Researcher: A methionine stands out at this site, right beside the lysine that carries biotin. The target is the biotin carboxyl carrier protein of acetyl-CoA carboxylase from the PVC group, and the design is a 74-residue minibinder.

Target: MDFKDIKKIVELMDEHGLSQFMLEQDETKLELKKGGDVDVAAISQLMASAPAPAAVPAAAPATAPAGAAPDPEPSGLPAGTEEITSPMVGTFYTASAPDADAFVKVGDRVSADTTVCIVEAMKVMNEIQAEIAGEIVEILVENGTAVQFGEPLFRVKTS

Starting binder: SSYYSREQFKKILRYQLKRKARKNGVPIDENSKRLVEFLVNILGKSEDPAEVMRFMKRIRDVFVDGKTIILILN

The two are predicted to dock like this:
Amino acid sequence: MDFKDIKKIVELMDEHGLSQFMLEQDETKLELKKGGDVDVAAISQLMASAPAPAAVPAAAPATAPAGAAPDPEPSGLPAGTEEITSPMVGTFYTASAPDADAFVKVGDRVSADTTVCIVEAMKVMNEIQAEIAGEIVEILVENGTAVQFGEPLFRVKTS
Amino acid sequence: SSYYSREQFKKILRYQLKRKARKNGVPIDENSKRLVEFLVNILGKSEDPAEVMRFMKRIRDVFVDGKTIILILN
Repeated sequence: MDFKDIKKIVELMDEHGLSQFMLEQDETKLELKKGGDVDVAAISQLMASAPAPAAVPAAAPATAPAGAAPDPEPSGLPAGTEEITSPMVGTFYTASAPDADAFVKVGDRVSADTTVCIVEAMKVMNEIQAEIAGEIVEILVENGTAVQFGEPLFRVKTS
Repeated sequence: SSYYSREQFKKILRYQLKRKARKNGVPIDENSKRLVEFLVNILGKSEDPAEVMRFMKRIRDVFVDGKTIILILN
């Protein structure tokens, strides 16, 4: 099974109005469903105990490192600062369109789920999440600049 | 012509699939990693990365149920 097979199946689903197809190989199953408003809530409900991300934050009293900086990697950045790095090679953009406002500015607070930029890879725009919480203190890369895997994009004060 | 080696391409696919799964609360455990890697290997073997990325753009949601990886497509 390769991508050509998957592509053919998706094309058949589109052409014939099929809403679901399941493939099995080596005890692994791949299920393709065409989106509608069906069953996404039901699937999310099967995963319901997982969508409660608060379970981890409820360990806040157990965050014994309340000085939660014991092992940051301050690349010349003392105390309480972390970096958001690029997960891929591409072109860095601060906004969704040339005339749109930037996702974030210096001084903005972000959460782990906040979109902070786009990296265009393979002609596809990839929204990049902060993955850490805190305040943006510096934007390290200029809009329209190429970035490498693991390259720092933002500095965030997490304290 | 591609900016990316095959391994860099797989890293992009892995990132996108994991992000789509995490958005829907799929835990990052060994089973989920194995299922994501299964799909990454299939997609990463393609000689047409642009077609793969167009397919990735169609993926709205990623869920995991037992040994099944479920893709909700636009």

How do they meet?

Modeller: The binder's first and third helices touch that methionine, target Met122, while its second and third gather around target Phe3. Its last strand pairs with the target's backbone from Lys29 to Gly35. All structures and binding outcomes here are predictions, with no measurements behind them. Each round changes the reference, meaning the best design so far.

Researcher: Assume Ser46Asp is introduced. Is binding predicted to drop?

Modeller: No, it's predicted to stay about level. This loop serine rests against target Phe3, whereas aspartate finds no steady partner here. The start remains the reference.

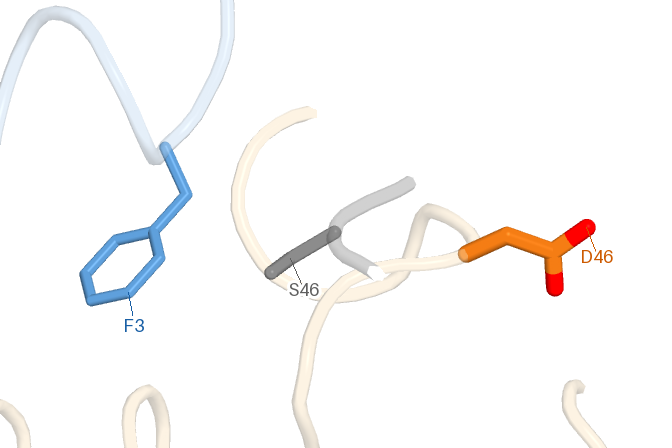
Ser46Asp beside target Phe3, with the old side chain gray, the new one orange and target residues blue. In every panel, a dashed line is a polar contact in that particular model; some don't hold up in repeat predictions, and the text doesn't count them.

Researcher: Will Tyr4Ile, Arg22Lys, Lys67Asn and Ile70His let the binder engage more strongly?

Modeller: No, about as strongly in the prediction, so none is kept. Position 4 loses target Val89 and Ala121, and position 67 its salt bridge to target Glu27. His70 adds a hydrogen bond to target Glu31, so gains may offset losses.

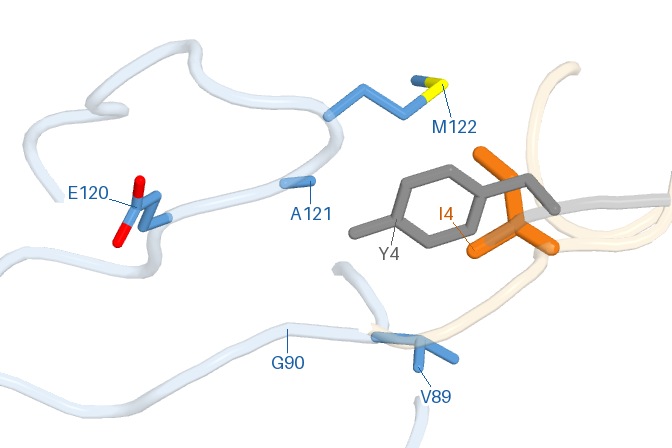
Tyr4Ile with target Val89, Ala121 and Met122.

Researcher: Are Tyr15Ile, Leu43Tyr, Phe63Lys and Thr68Glu together expected to enhance or reduce affinity?

Modeller: They're expected to reduce it greatly. The original residues lie against target Pro87 and Met88, Phe3, Ile43 and Lys29, respectively. The variant cannot be placed reliably, and no single change can be blamed.

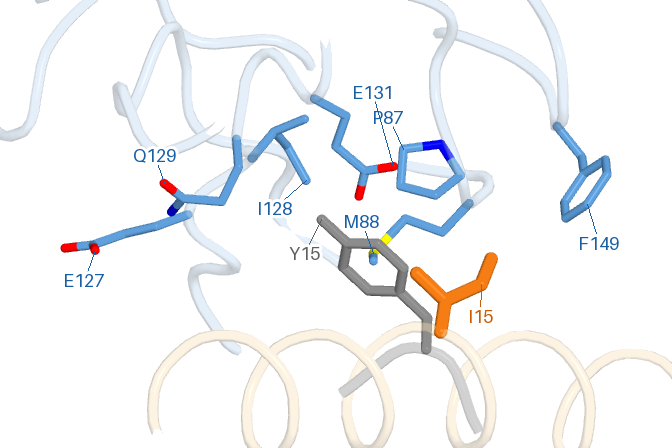
Tyr15Ile, laid onto the earlier design's pose, near target Pro87, Met88 and Ile128.

Researcher: What happens to binding with Lys11Asn?

Modeller: It's predicted to go up, making this the reference. Lysine on the first helix has no steady contact, while asparagine meets target Phe149. Nearby, binder Gln8, Ile12 and Tyr15 gain contacts, suggesting that the helix settles better without the long, positive side chain.

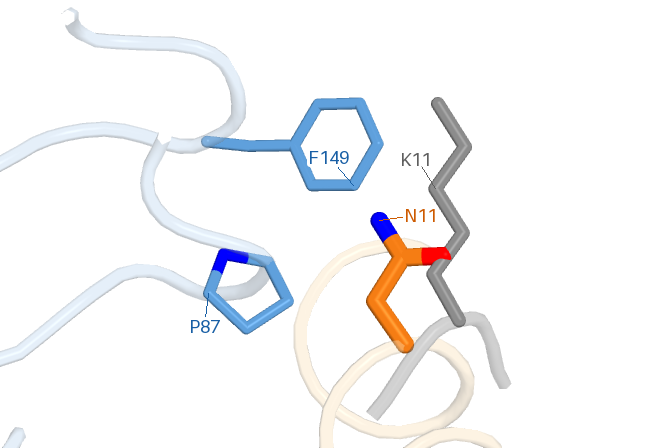
Lys11Asn with target Pro87 and Phe149.

Researcher: Where does Arg19Ala stand relative to the reference?

Modeller: About level in predicted binding, so arginine stays. Alanine gives up the first helix's contact with target Gln129 at this position, which apparently contributes little.

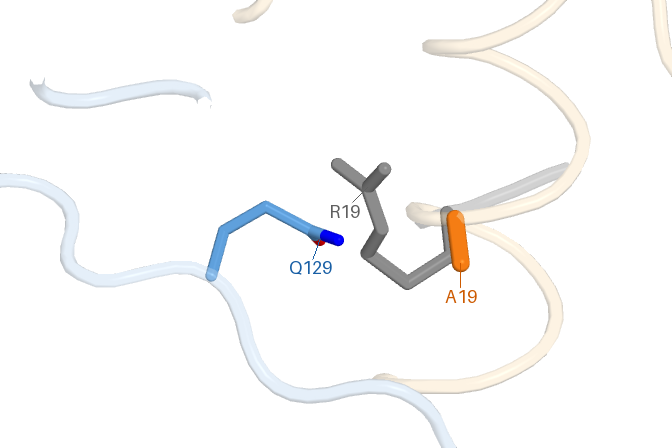
Arg19Ala beside target Gln129.

Researcher: Suppose Ser5Glu, Phe38Trp, Ser46Asp and Pro49Tyr come together. Is binding predicted to drop?

Modeller: No, it's predicted to rise sharply, and all four carry forward. On the second helix, the larger Trp38 ring keeps target Met1 and Thr28 and trades Gln25 for hydrophobic Leu30. Asp46 now forms a salt bridge with target Lys4. Glu5 reaches target Met122 as binder Tyr4 leaves it, and Tyr49 touches it as proline does. This round cannot divide the credit.

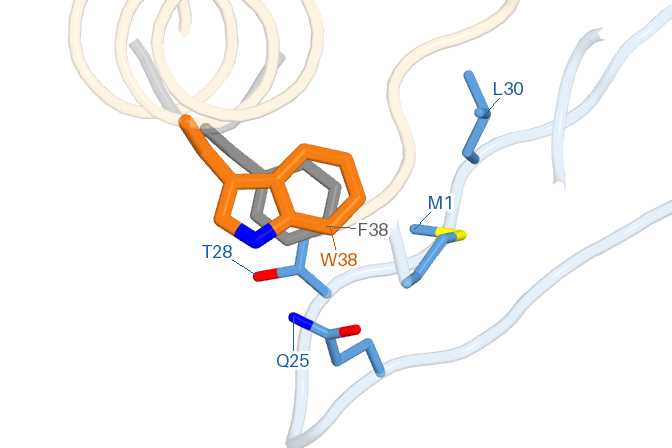
Phe38Trp among target Met1, Gln25, Thr28 and Leu30.

Researcher: Will Asp46Tyr make the binder hold more strongly?

Modeller: No, less strongly, as modelled. Tyrosine lies against target Phe3 and Lys4 and hydrogen-bonds to target Lys7, but that apparently fails to replace the salt bridge.

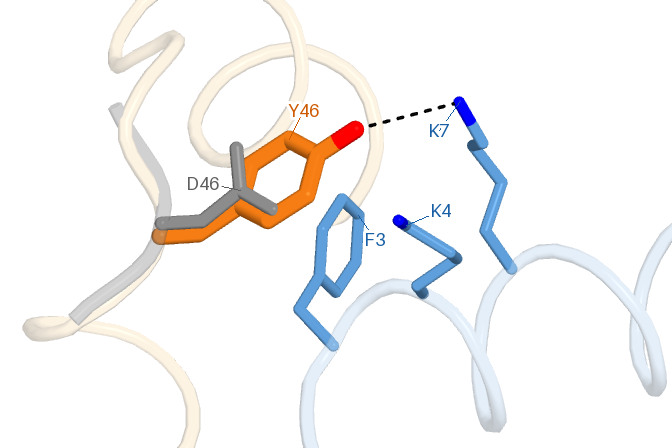
Asp46Tyr with target Phe3, Lys4 and Lys7.

Researcher: Should Leu43Phe, Arg60His, Lys67Gln and Leu71Lys enhance affinity or reduce it?

Modeller: A large reduction is expected, with no trustworthy bound arrangement. In the reference, Leu71 sits against target Leu30 and Leu32, where a charge would plausibly be costly. The other changes also put contacts with target Phe3, Gly35 and Glu27 at risk, so the cause stays open.

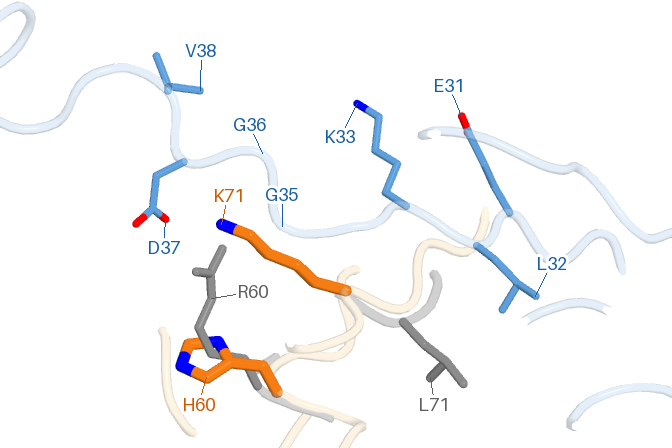
Leu71Lys and Arg60His along target Glu31 to Val38.

Researcher: What happens with Gln8Ile, Asn11Arg, Lys18Glu and Ile69Leu?

Modeller: Predicted binding falls steeply, and the contacts don't explain it. Ile8 still touches target Met122, Arg11 meets target Phe149, and Leu69 preserves the strand pairing. Position 18 has no steady partner either way.

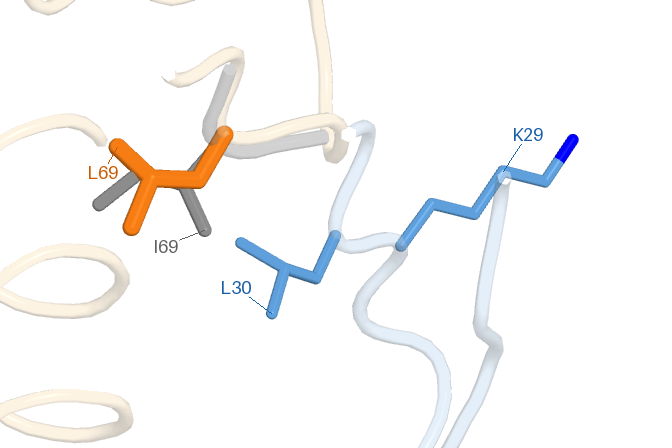
Ile69Leu beside target Lys29 and Leu30.

Researcher: Where does Arg22Pro stand?

Modeller: Behind the reference in predicted binding. This loop arginine hydrogen-bonds to target Gln129 and pairs with the charge of target Glu131. Proline does neither, which probably accounts for the loss.

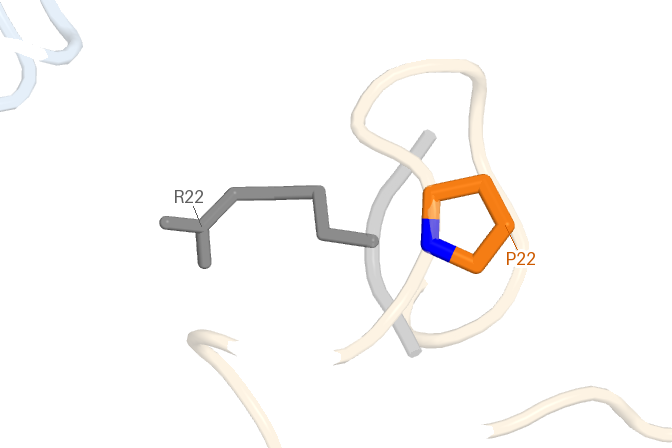
Arg22Pro, with the old binder laid onto the new pose and no target residue close enough to draw.

Researcher: Assume Glu5Phe, Trp38Thr, Phe55Tyr and Ile70Gln are introduced. Is binding predicted to drop?

Modeller: Yes, it's predicted to drop a long way. Small Thr38 loses target Met1 and Leu30 and only grazes Thr28. Tyr55 exchanges target Ile6 for Lys7, and Gln70 loses target Lys33, while position 5 stays on target Met122. Poorer hydrophobic packing is a plausible shared cause.

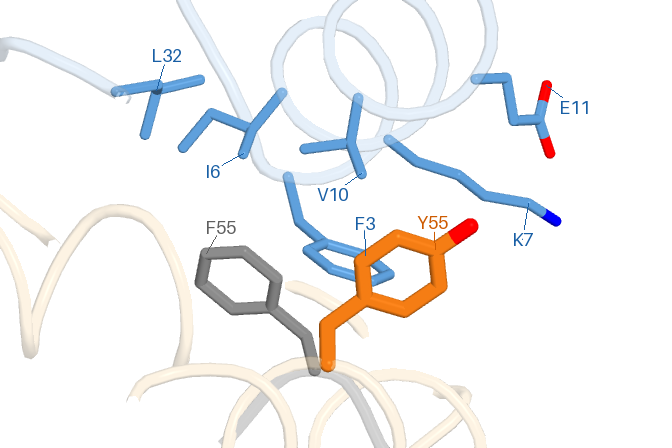
Phe55Tyr among target Phe3, Ile6, Lys7 and Val10.

Researcher: Will Asp46Ser let the binder engage more strongly?

Modeller: No, the prediction is less strongly. Serine keeps target Phe3 but loses the salt bridge to target Lys4. These two residues tie in the first round, where that bridge is absent, so aspartate seems useful only when its surroundings let the bridge form.

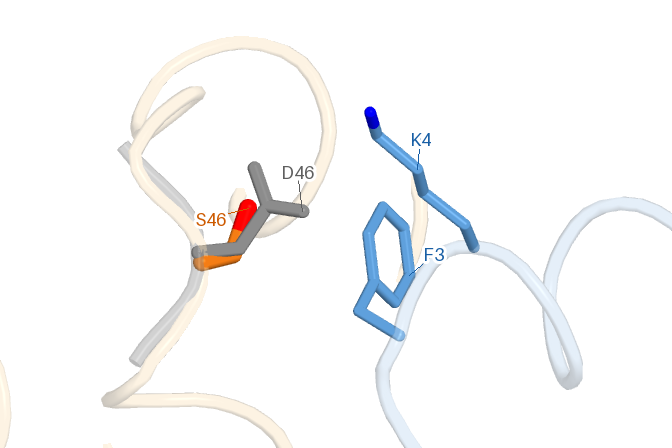
Asp46Ser with target Phe3 and Lys4.

Researcher: Are Gln8Phe, Trp38Gln, Lys67Trp and Leu71Trp expected to be enhancing or reducing?

Modeller: They're expected to reduce affinity heavily, and the binder's placement becomes uncertain. Trp38 and Leu71 both cover target Leu30 in the reference, so making one polar and the other bulky may spoil that patch, though neither change is isolated.

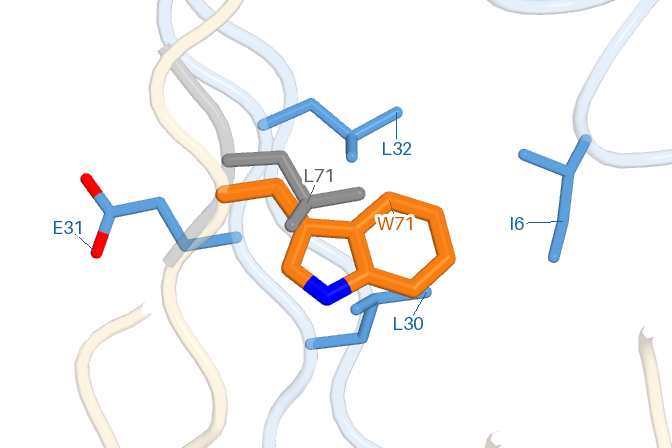
Leu71Trp near target Ile6, Leu30 and Leu32.

Researcher: What becomes of binding with Gln16Leu, Arg22His, Val52Phe and Arg60Leu?

Modeller: It's computed to go far down. Positions 16, 22 and 60 lose hydrogen bonds to target Asn126, Gln129 and Gly35, and the salt bridges to target Glu131 and Lys4 disappear. Phe52 still meets target Phe3. The polar losses may add up.

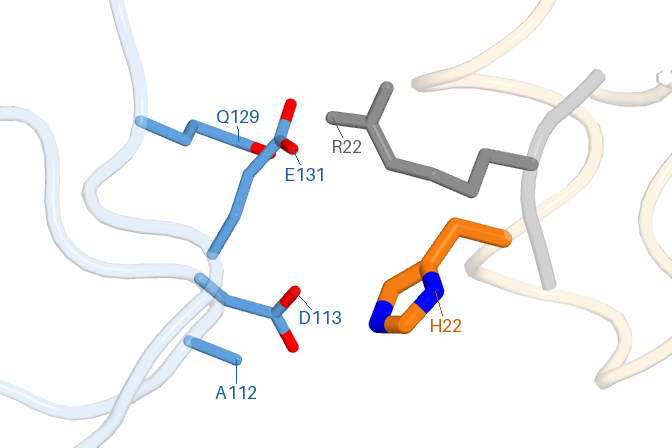
Arg22His with target Ala112, Asp113, Gln129 and Glu131.

Researcher: How does Lys67Asn alone compare with the reference?

Modeller: It falls behind in modelled binding. The backbone hydrogen bond to target Lys29 survives, but short, neutral asparagine loses the salt bridge to target Glu27. In the second round, the accompanying changes or the different background may mask that cost.

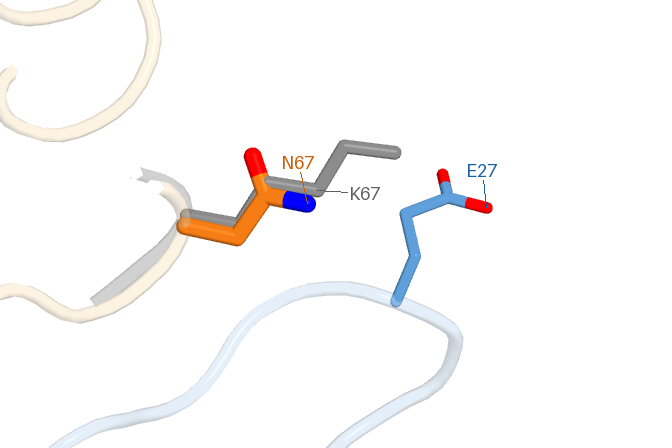
Lys67Asn beside target Glu27.

Researcher: Suppose Arg19Ala, Gly25Asn, Arg34Tyr and Trp38Tyr go in. Is binding predicted to drop?

Modeller: Yes, a drop is predicted. Tyr38 gains a hydrogen bond to target Gln25 but loses target Met1 and Leu30. That is a reasonable suspect, though unproven, since Arg19Ala alone is about neutral earlier and positions 25 and 34 only skim the target to begin with.

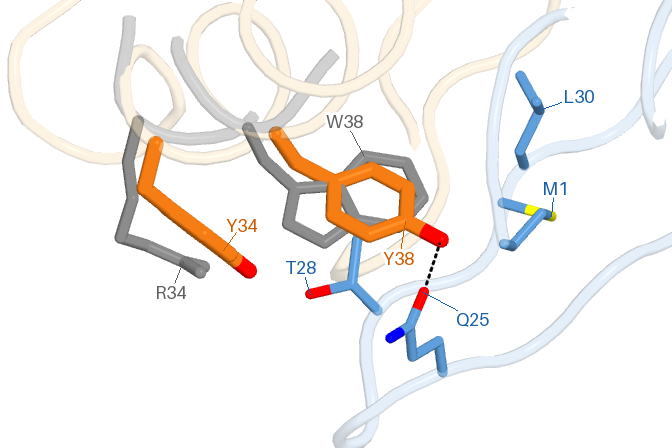
Trp38Tyr and Arg34Tyr with target Met1, Gln25, Thr28 and Leu30.

Researcher: Will Asn11Asp let the binder engage more strongly?

Modeller: Yes, more strongly by prediction, and it becomes the reference. Both side chains just brush target Pro87, Met88 and Phe149, so the contacts offer no explanation. The progression from lysine through asparagine to aspartate suggests that charge matters.

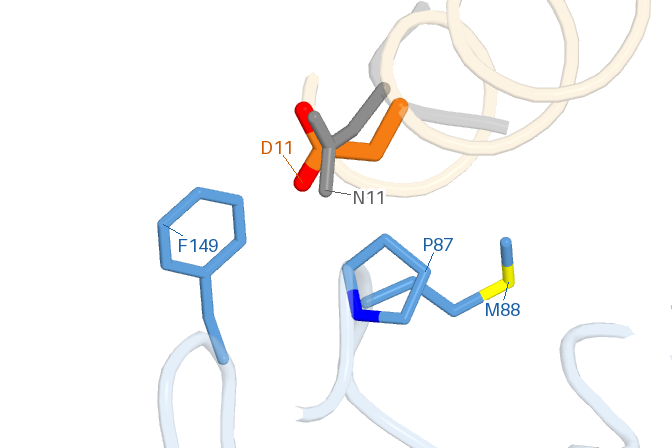
Asn11Asp near target Pro87, Met88 and Phe149.

Researcher: Should Phe9Tyr, Asn24His, Leu35Met and Asp46Asn enhance or reduce affinity?

Modeller: They're expected to reduce it. The first three keep their partners, but neutral Asn46 loses the bridge to target Lys4. Binder Arg22 and Lys67 also lose bridges to target Asp113 and Glu27, so the cost may be spread out.

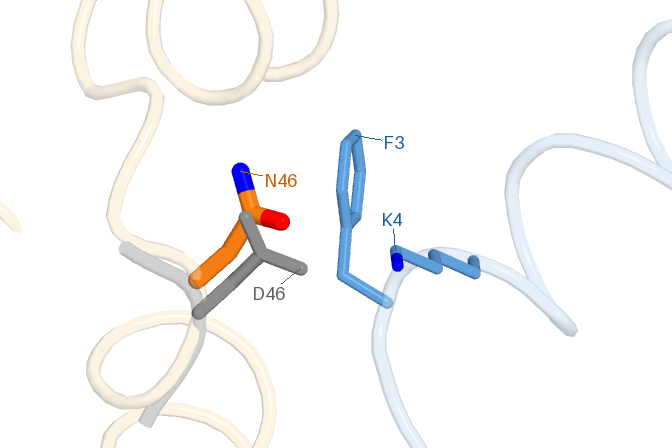
Asp46Asn beside target Phe3 and Lys4.

Researcher: What happens to binding with Asp11Ile?

Modeller: It's predicted to go down, so aspartate stays. Isoleucine makes firmer contact with target Met88, yet this position seems to value a small, negative side chain above extra packing.

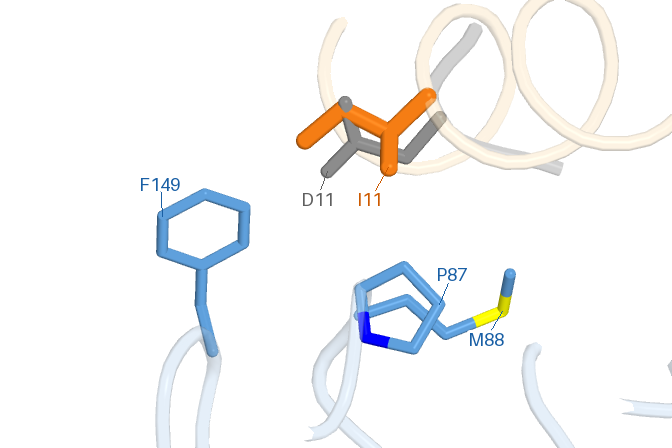
Asp11Ile near target Pro87, Met88 and Phe149.

Researcher: Which design is best overall?

Modeller: The one carrying Ser5Glu, Lys11Asp, Phe38Trp, Ser46Asp and Pro49Tyr. It is predicted to bind far better than the start, with a confidently modelled interface.

Final binder: SSYYEREQFKDILRYQLKRKARKNGVPIDENSKRLVEWLVNILGKDEDYAEVMRFMKRIRDVFVDGKTIILILN

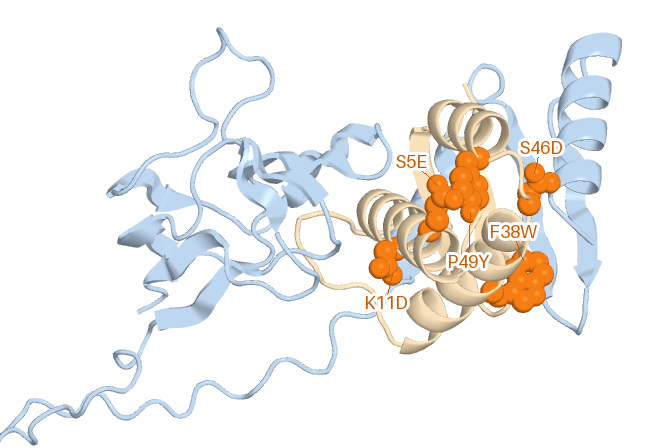
The final complex, with the target pale blue, the binder pale orange and side chains that differ from the start as orange spheres.

Researcher: What does this target want from a binder?

Modeller: The predictions favor a paired strand flanked by hydrophobic packing. Binder Ile69, Leu71 and Leu73 bond to the target's backbone while covering its Leu30, Leu32 and Val10. Binder Leu43, Val52 and Phe55 surround target Phe3, and binder Phe9, Ile12 and Tyr49 meet target Met122. Large rings appear to suit binder positions 15 and 38, with tyrosine over target Pro87 and Met88 and tryptophan spanning target Met1 and Leu30. Those assignments rest on contacts and grouped changes.

Single changes support a charged rim: binder Arg22 toward target Glu131, Asp46 toward target Lys4, and Lys67 toward target Glu27, plus a small acidic residue at binder position 11. The predictions argue against removing those salt bridges, shrinking Trp38, putting charge or bulk at Leu71, or assuming that extra contact means tighter binding.